User: The target is a serine kinase, possibly just one domain of it.

Target sequence: MDRAELRLHLERLDAAVPALRASSPDRRHFWQAFANMAAAIESKAMTSEDAQFVGRRAEEILSWHGLESTDQSI

Starting antibody Fv, each chain numbered sequentially: VH: EVQLVESGGGLVQPDGSLRLSCAVSGYSTGSWTRWNWIRQTPGKGLEWVASVVTKRLTDYNPSVKGRITISRDGSKNTFYLQMNSLRAEDTAVYYCAKQHNDDGLNWLDVWGQGTLVTVSS VL: DIQLTQSPSSLSASVGDRVTITCRASKSISSDLGNYLNWYQQKPGRAPKLLIYAASNLQSGVPSRFSGSGSGTHFTLTISSLQPEDFATYYCQQSILYPLTFGQGTKVEIK

Predicted complex (target, then binder):
Amino acid sequence: MDRAELRLHLERLDAAVPALRASSPDRRHFWQAFANMAAAIESKAMTSEDAQFVGRRAEEILSWHGLESTDQSI
Amino acid sequence: EVQLVESGGGLVQPDGSLRLSCAVSGYSTGSWTRWNWIRQTPGKGLEWVASVVTKRLTDYNPSVKGRITISRDGSKNTFYLQMNSLRAEDTAVYYCAKQHNDDGLNWLDVWGQGTLVTVSS
Amino acid sequence: DIQLTQSPSSLSASVGDRVTITCRASKSISSDLGNYLNWYQQKPGRAPKLLIYAASNLQSGVPSRFSGSGSGTHFTLTISSLQPEDFATYYCQQSILYPLTFGQGTKVEIK
Repeated sequence: MDRAELRLHLERLDAAVPALRASSPDRRHFWQAFANMAAAIESKAMTSEDAQFVGRRAEEILSWHGLESTDQSI
Repeated sequence: EVQLVESGGGLVQPDGSLRLSCAVSGYSTGSWTRWNWIRQTPGKGLEWVASVVTKRLTDYNPSVKGRITISRDGSKNTFYLQMNSLRAEDTAVYYCAKQHNDDGLNWLDVWGQGTLVTVSS
Repeated sequence: DIQLTQSPSSLSASVGDRVTITCRASKSISSDLGNYLNWYQQKPGRAPKLLIYAASNLQSGVPSRFSGSGSGTHFTLTISSLQPEDFATYYCQQSILYPLTFGQGTKVEIK
């Protein structure tokens, strides 16, 4: 999967966050589900650089939704 | 080829502490890969203990919460299990395992060979 | 928490036999995405090894005599013609909810 394809999957992940929040019983389940989806995208990267890009973008997606900066397993 | 190697097991006294390590090779460590500790005893079989993704995303079996901490070195392909206030029931072979995620599903695709922790009476 | 119960807990069988192991979950471990049920094989003194993922998919390198099926709360692992290297303990595992949980295991021994 090249970087353009990875970006498309990350856009889908970003768009899925509101529905994932609504369907999750608590923040812990949301974080587990989000991490699993991000890891699936990351695993399709063919280079270390693209895997790092996916990792950073997934962090940015959380920030865009106001979900970053508190390192608490809730 | 992905390989996981546990270390740090051994004999420890009750109420003692021990730190286990899992060294990962042959895999580009992404920030979102989930790494697990699973333990095994003859009486309880296989029991999931803890998992880590990032410093911010750790999960614990309620049976060990408050006594066990999982962590990951951000610069190394290594993650750890810190075990405190050890009890006889913590005697087990401890495995580390990699989670694979695809199509919204997940499984433990690679396991280490295990390290034995014995809590003496 | 989701409890997994395997049947039988142990069995004795001869080389060439067809073996079926069941795993029952206390709650559904299926969704529109698939089945969150995995099977592992463990030989004495060795780590568990992934055998089947998502109920029915063979992991790379696993012989085709192994198969899995099921959905919801009822799953099966079948070995169509038991071989000497298949004498081991088999575990089911659910991955839909944390804590991840395993069945108690099914030991397959030589008759």

All structures and changes in binding here come from computation, not measurement.

VH Asn101, in CDR-H3, rests against target Asn36 and Ala40. Is Asn101Gly expected to increase affinity?

Expert: No; a decrease is expected, so the starting design stays. Glycine only grazes target Ala40, and VH Val53 loses its contact with target Ala35. Removing the side chain probably leaves this patch of helix uncovered.

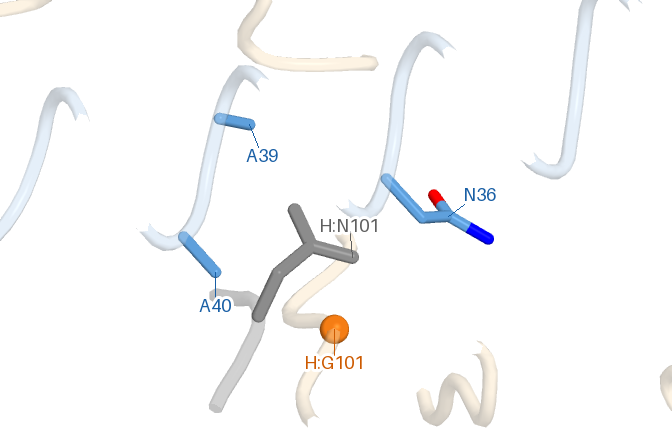
VH Asn101Gly beside target Asn36, Ala39 and Ala40, with the old side chain gray, the new one orange and target residues blue. Only one of the repeated predictions is pictured each time, with dashes for its possible hydrogen bonds; a bond that most other predictions lack is treated as absent in the text.

User: VH Thr58, in CDR-H2, grazes target Ser73, while VL Ile96, in CDR-L3, has no steady target contact. Would VH Thr58Arg/VL Ile96Gly tighten or loosen the grip?

Expert: Tighten it, by prediction, and both changes are kept. Arg58 lies against target Ser73 and hydrogen-bonds to the backbone of target Gln72, while its own backbone bonds to target Arg28. Gly96 makes no steady contact. The longer reach of arginine may help hold the target's terminal loop, though neither change is tried alone.

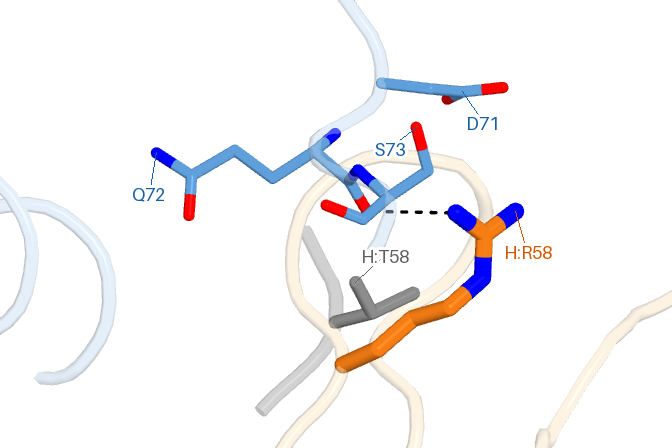
VH Thr58Arg with target Asp71, Gln72 and Ser73.

User: VH Arg56, in CDR-H2, forms a salt bridge with target Glu59, hydrogen-bonds to Ser69 and Asp71, and touches Trp31. VH Asn101 covers target Asn36, Ala39 and Ala40. After Arg56Met/Asn101Thr, does the binder bind more or less avidly?

Expert: Less avidly, the predictions suggest, so the pair is dropped. Met56 merely brushes target Thr70 and Thr101 reaches only target Asn36, although VH Ser31 gains a hydrogen bond to target Glu42. Uncharged methionine cannot replace the salt bridge, and threonine covers less helix; either loss could matter.

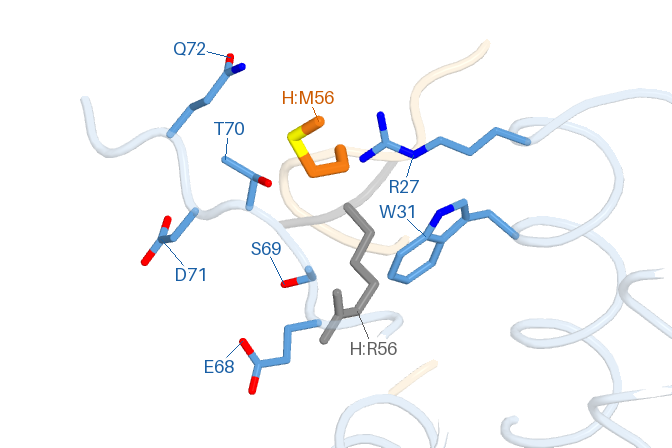
VH Arg56Met with nearby target residues, including Trp31, Ser69, Thr70 and Asp71.

User: VH Ser31, in CDR-H1, lightly touches target Glu42, and VH Tyr60 leans on target Ile74. Tell me whether Ser31Pro/Tyr60His affects binding.

Expert: It seems to: predicted binding weakens, and neither change is kept. Pro31 settles against target Glu42 and Gly55, and VH Arg34 gains hydrogen bonds to target Gln32 and Asn36. But His60 leaves target Ile74 and only skims Arg28 and Ser73. Losing that hydrophobic contact, or constraining CDR-H1 with proline, may outweigh the gains.

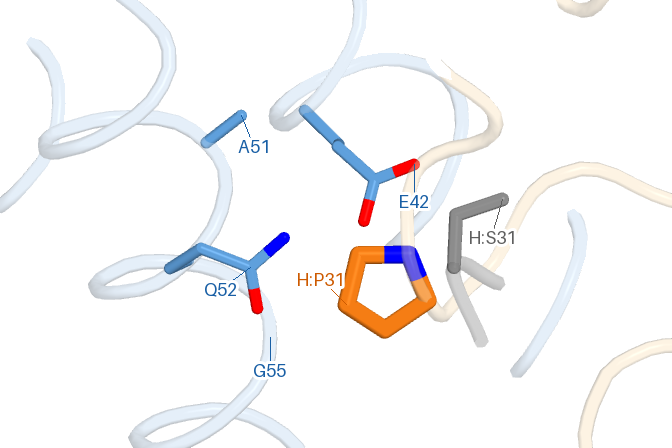
VH Ser31Pro with target Glu42, Ala51, Gln52 and Gly55.

User: VH Asp59 makes a salt bridge with target Arg28 and a hydrogen bond to Gln32. VH His100 just reaches target Ser43. Tell me if Asp59Asn/His100Lys compromises binding.

Expert: Yes, modelled binding is compromised, and the best design so far stands. Asn59 keeps the bond to target Gln32 but loses the salt bridge, and Lys100 finds no steady partner. Gains at VH Ser31 and Tyr60 do not compensate. Neutralizing the aspartate is a plausible cause, though the lysine may contribute.

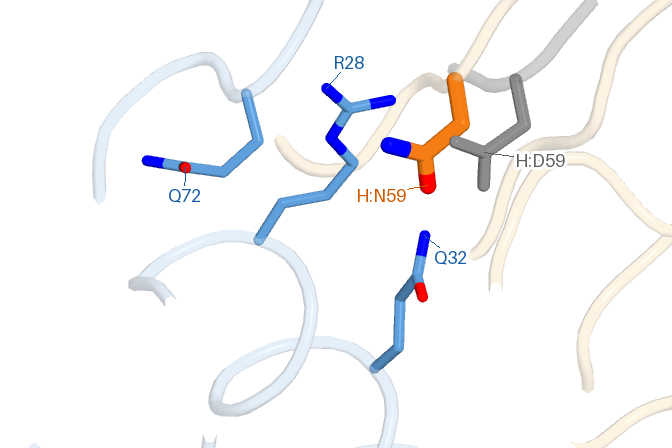
VH Asp59Asn with target Arg28, Gln32 and Gln72.

User: VH Leu57 sits against target Trp31 and Gln32, and VH Asp102 pairs with target Lys44. Would the Leu57Ile/Asp102Pro variant outcompete the best design so far?

Expert: No, it is predicted to lose by a wide margin and is discarded. No reliable bound arrangement emerges, so there are no new contacts to read. Proline removes the charge facing target Lys44 and may bend CDR-H3, while isoleucine branches closer to the backbone and may fit poorly. Their effects cannot be separated.

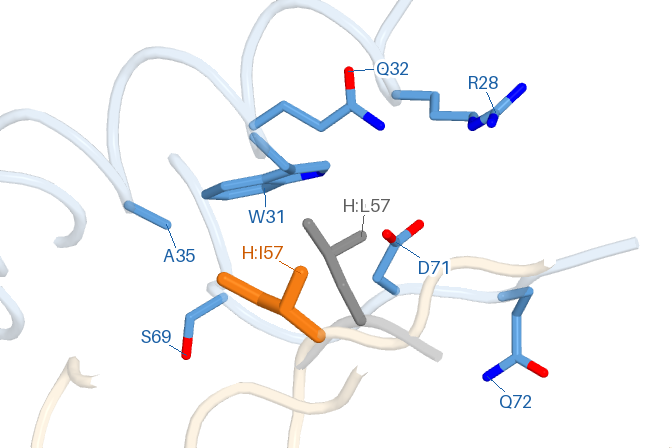
VH Leu57Ile with nearby target residues, including Trp31, Gln32 and Ala35.

User: VH Lys55, in CDR-H2, lies against target Asp71, and VL Ser95 has no lasting target contact. Is VH Lys55Gly/VL Ser95Asn expected to increase affinity?

Expert: Yes, an increase is expected, and both carry forward. Gly55 hardly touches target Asp71, and Asn95 stays off the target. The gains appear elsewhere: VH Arg58 and Lys65 hydrogen-bond to the backbone of target Ile74, and VL Tyr98 meets target Arg28. Glycine may let CDR-H2 settle against the terminal loop, but the VL change could also be responsible.

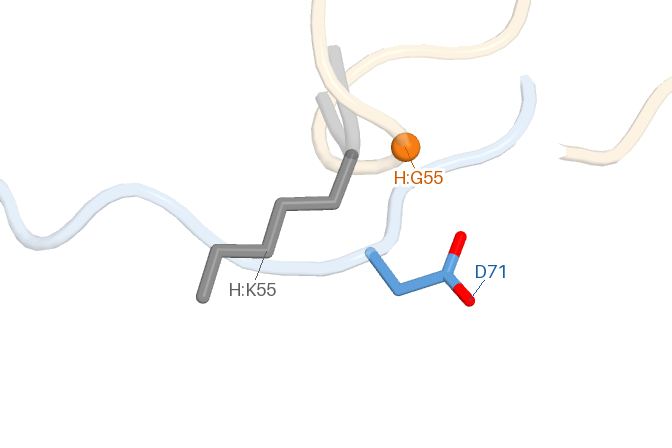
VH Lys55Gly beside target Asp71.

User: VH Asn106, in CDR-H3, makes only glancing contact with target Asn36. Would Asn106Thr tighten or loosen the grip?

Expert: Loosen it greatly, according to the prediction, so Asn106 stays. The variant yields no dependable complex. Such a faint contact does not explain the loss; asparagine may instead support the shape of CDR-H3.

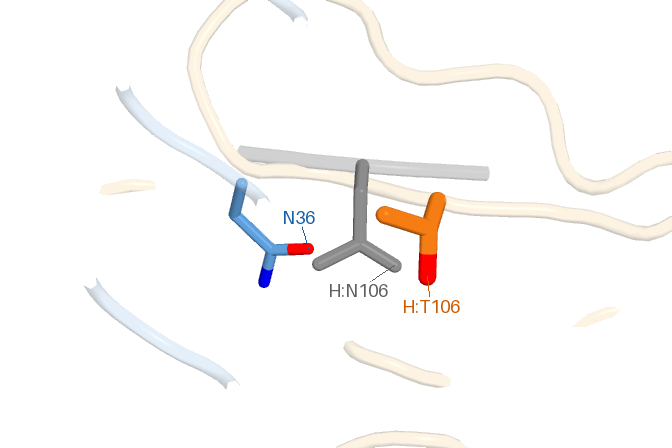
VH Asn106Thr beside target Asn36.

User: VH Trp32, in CDR-H1, nestles among target Phe34, Ala35, Ala38, Ala39, Glu42, Gly55, Ala58, Glu59 and Leu62. Its backbone hydrogen-bonds to target Glu42, and its ring to the backbone of target Gly55. After Trp32Phe, does the binder bind more or less avidly?

Expert: Much less avidly in the prediction, so tryptophan is retained. The binder can no longer be placed with confidence. Phenylalanine is smaller and lacks the indole NH, so it probably underfills this pocket between helices and forfeits the bond to target Gly55.

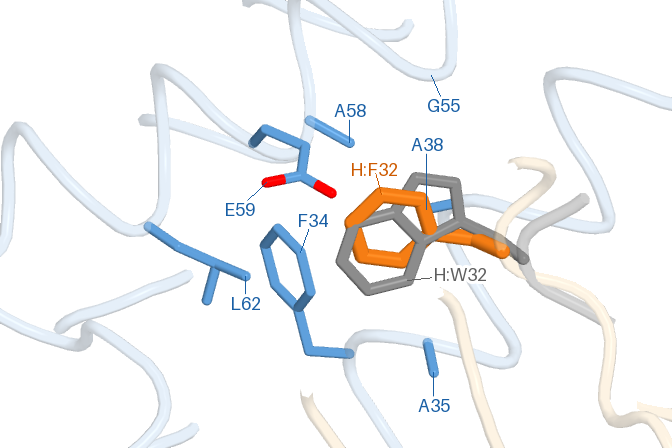
VH Trp32Phe with nearby target residues, including Phe34, Ala38, Gly55 and Leu62.

User: VL Pro99, in CDR-L3, makes no steady contact with the target. Tell me whether Pro99Gln affects binding.

Expert: It seems to: computed binding improves, and this becomes the best design so far. Gln99 brushes target Arg28, and VH Arg56 gains a bond to the backbone of target Ser69. However, the VH Arg58 bond to target Ile74 disappears, as does the packing of VL Leu97 on target His29 and VL Tyr98 on target Arg28. These contacts give no clear explanation; removing proline may let CDR-L3 relax.

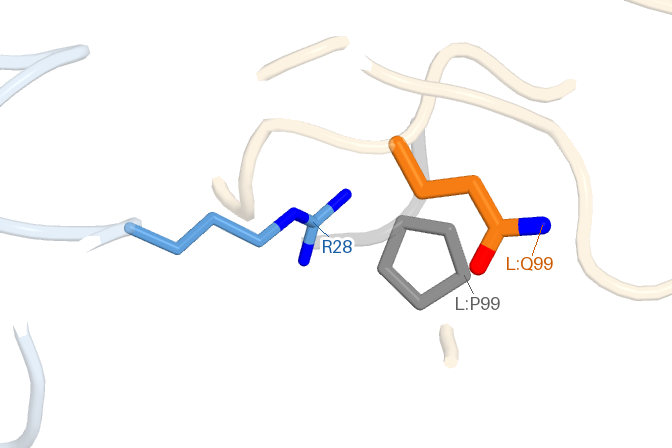
VL Pro99Gln beside target Arg28.

User: VH Val53, in CDR-H2, rests on target Ala35. Tell me if Val53Ile compromises binding.

Expert: It doesn't; it is predicted to strengthen it, and the change is kept. Ile53 still rests on target Ala35, while VH Leu57 now touches target Ile74 and VH Arg58 regains its backbone bond there. The extra carbon probably fills space beside the small alanine, enough to offset VH Arg34 coming near the similarly charged target Arg28.

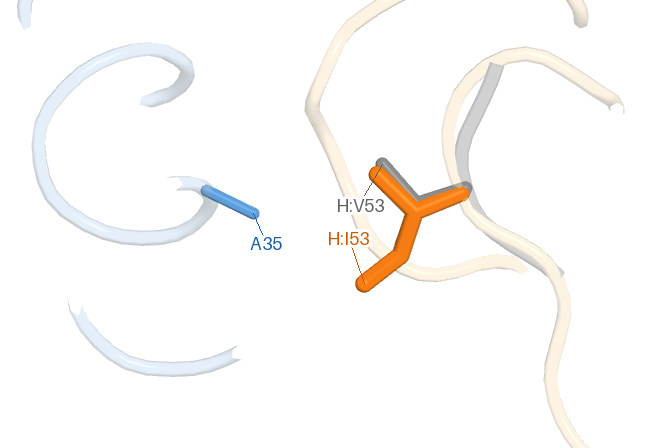
VH Val53Ile beside target Ala35.

User: VH Trp32 still occupies its pocket, bonded to target Glu42 and Gly55. Would the Trp32Tyr variant outcompete the best design so far?

Expert: No, it is expected to lose heavily, and Trp32 remains. As with phenylalanine, no trustworthy complex emerges. Tyrosine can donate a hydrogen bond, but from a different position, and its single ring probably cannot fill the space that indole does.

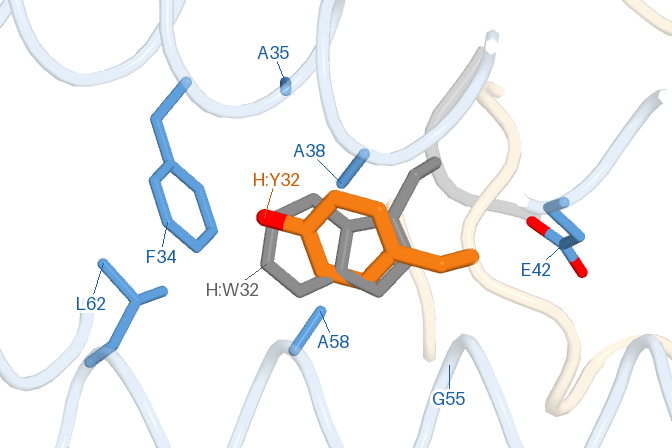
VH Trp32Tyr with nearby target residues, including Phe34, Glu42, Gly55 and Leu62.

User: VH Ile53 contacts target Ala35, and VH Asn101 spans target Asn36, Ala39 and Ala40. Is Ile53Leu/Asn101Tyr expected to increase affinity?

Expert: No; a large decrease is expected, and both are dropped. The bound position becomes uncertain. Tyrosine may be too bulky for a site so close to the helix, or leucine's different branching may spoil the fit at target Ala35.

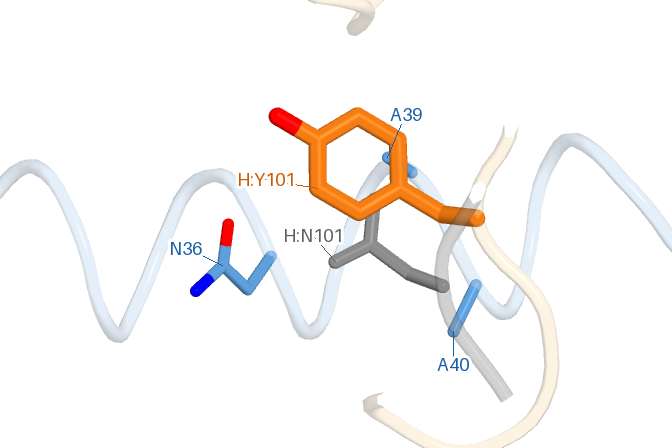
VH Asn101Tyr with target Asn36, Ala39 and Ala40.

User: VH Arg34 hydrogen-bonds to target Gln32 and sits near the positive charge of Arg28. VH Asp102 keeps its salt bridge with target Lys44. Would Arg34Tyr/Asp102Phe tighten or loosen the grip?

Expert: Loosen it sharply, by prediction, so neither is adopted. No convincing docking remains. Any relief from charge repulsion is probably outweighed by lost polar contacts or crowding from the rings. Both variants replacing Asp102 fare very badly, though each carries another change.

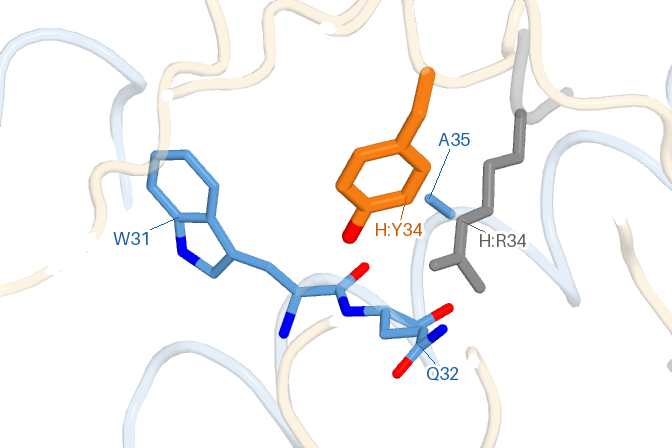
VH Arg34Tyr with target Trp31, Gln32 and Ala35.

User: VH Ser31 still only skims target Glu42. After Ser31Val, does the binder bind more or less avidly?

Expert: Less avidly, the prediction indicates, so serine stays. The Val31 backbone bonds to target Glu42 and VH Thr29 meets target Ser48, but VL Leu97 loses its backbone bond to target Arg28. Like proline earlier, valine may be too rigid or nonpolar beside the glutamate.

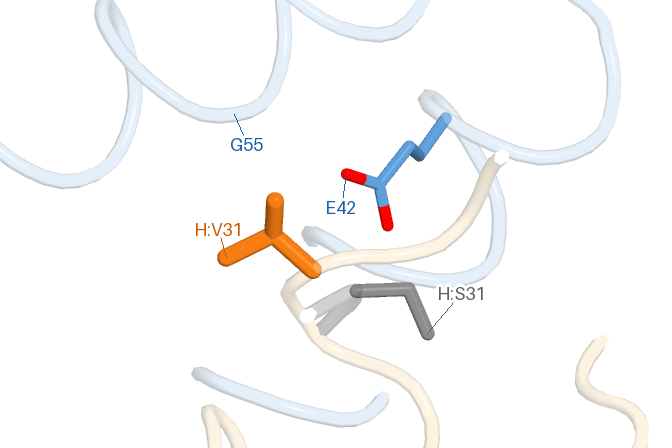
VH Ser31Val with target Glu42 and Gly55.

User: Which design is best overall, and what does this target want from a binder?

Expert: The best carries VH Val53Ile/Lys55Gly/Thr58Arg and VL Ser95Asn/Ile96Gly/Pro99Gln. It is predicted to bind far better than the starting design, with a confidently modelled interface.

Final sequence: VH: EVQLVESGGGLVQPDGSLRLSCAVSGYSTGSWTRWNWIRQTPGKGLEWVASVITGRLRDYNPSVKGRITISRDGSKNTFYLQMNSLRAEDTAVYYCAKQHNDDGLNWLDVWGQGTLVTVSS VL: DIQLTQSPSSLSASVGDRVTITCRASKSISSDLGNYLNWYQQKPGRAPKLLIYAASNLQSGVPSRFSGSGSGTHFTLTISSLQPEDFATYYCQQNGLYQLTFGQGTKVEIK

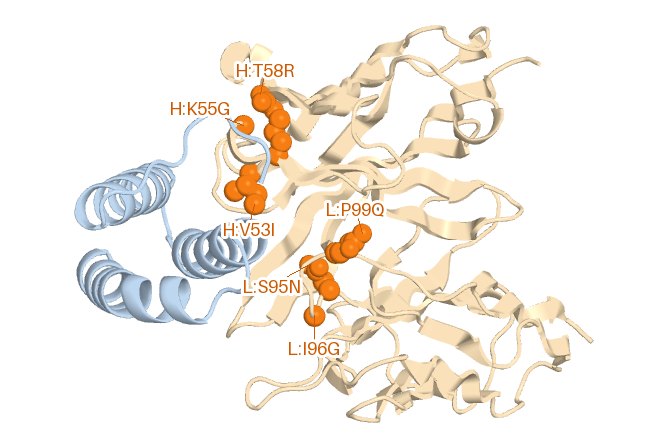
The whole final complex, with the target pale blue, the binder pale orange and side chains that differ from the start as orange spheres.

The predictions favor tryptophan at VH 32, filling the pocket between helices and bonding to target Gly55. Nearby, they favor isoleucine at VH 53 against target Ala35, leucine at VH 57 against target Trp31, and asparagine at VH 101 over target Asn36, Ala39 and Ala40.

Around that core, the favored design matches charges: VH Arg56 with target Glu59, VH Arg58 with target Asp71, VH Asp59 with target Arg28, and VH Asp102 with target Lys44. Support for these comes from paired changes, so their individual worth is uncertain. The VH Arg58 backbone also holds the terminal loop at target Gln72 and Ile74, while VL Leu97 and Tyr98 bond to target Arg28, with glutamine preferred over proline at VL 99.

The predictions argue against smaller rings at VH 32, glycine at VH 101, valine at VH 31 and removing the salt bridges. They also favor keeping VH Asn106, which appears to matter despite hardly reaching the target.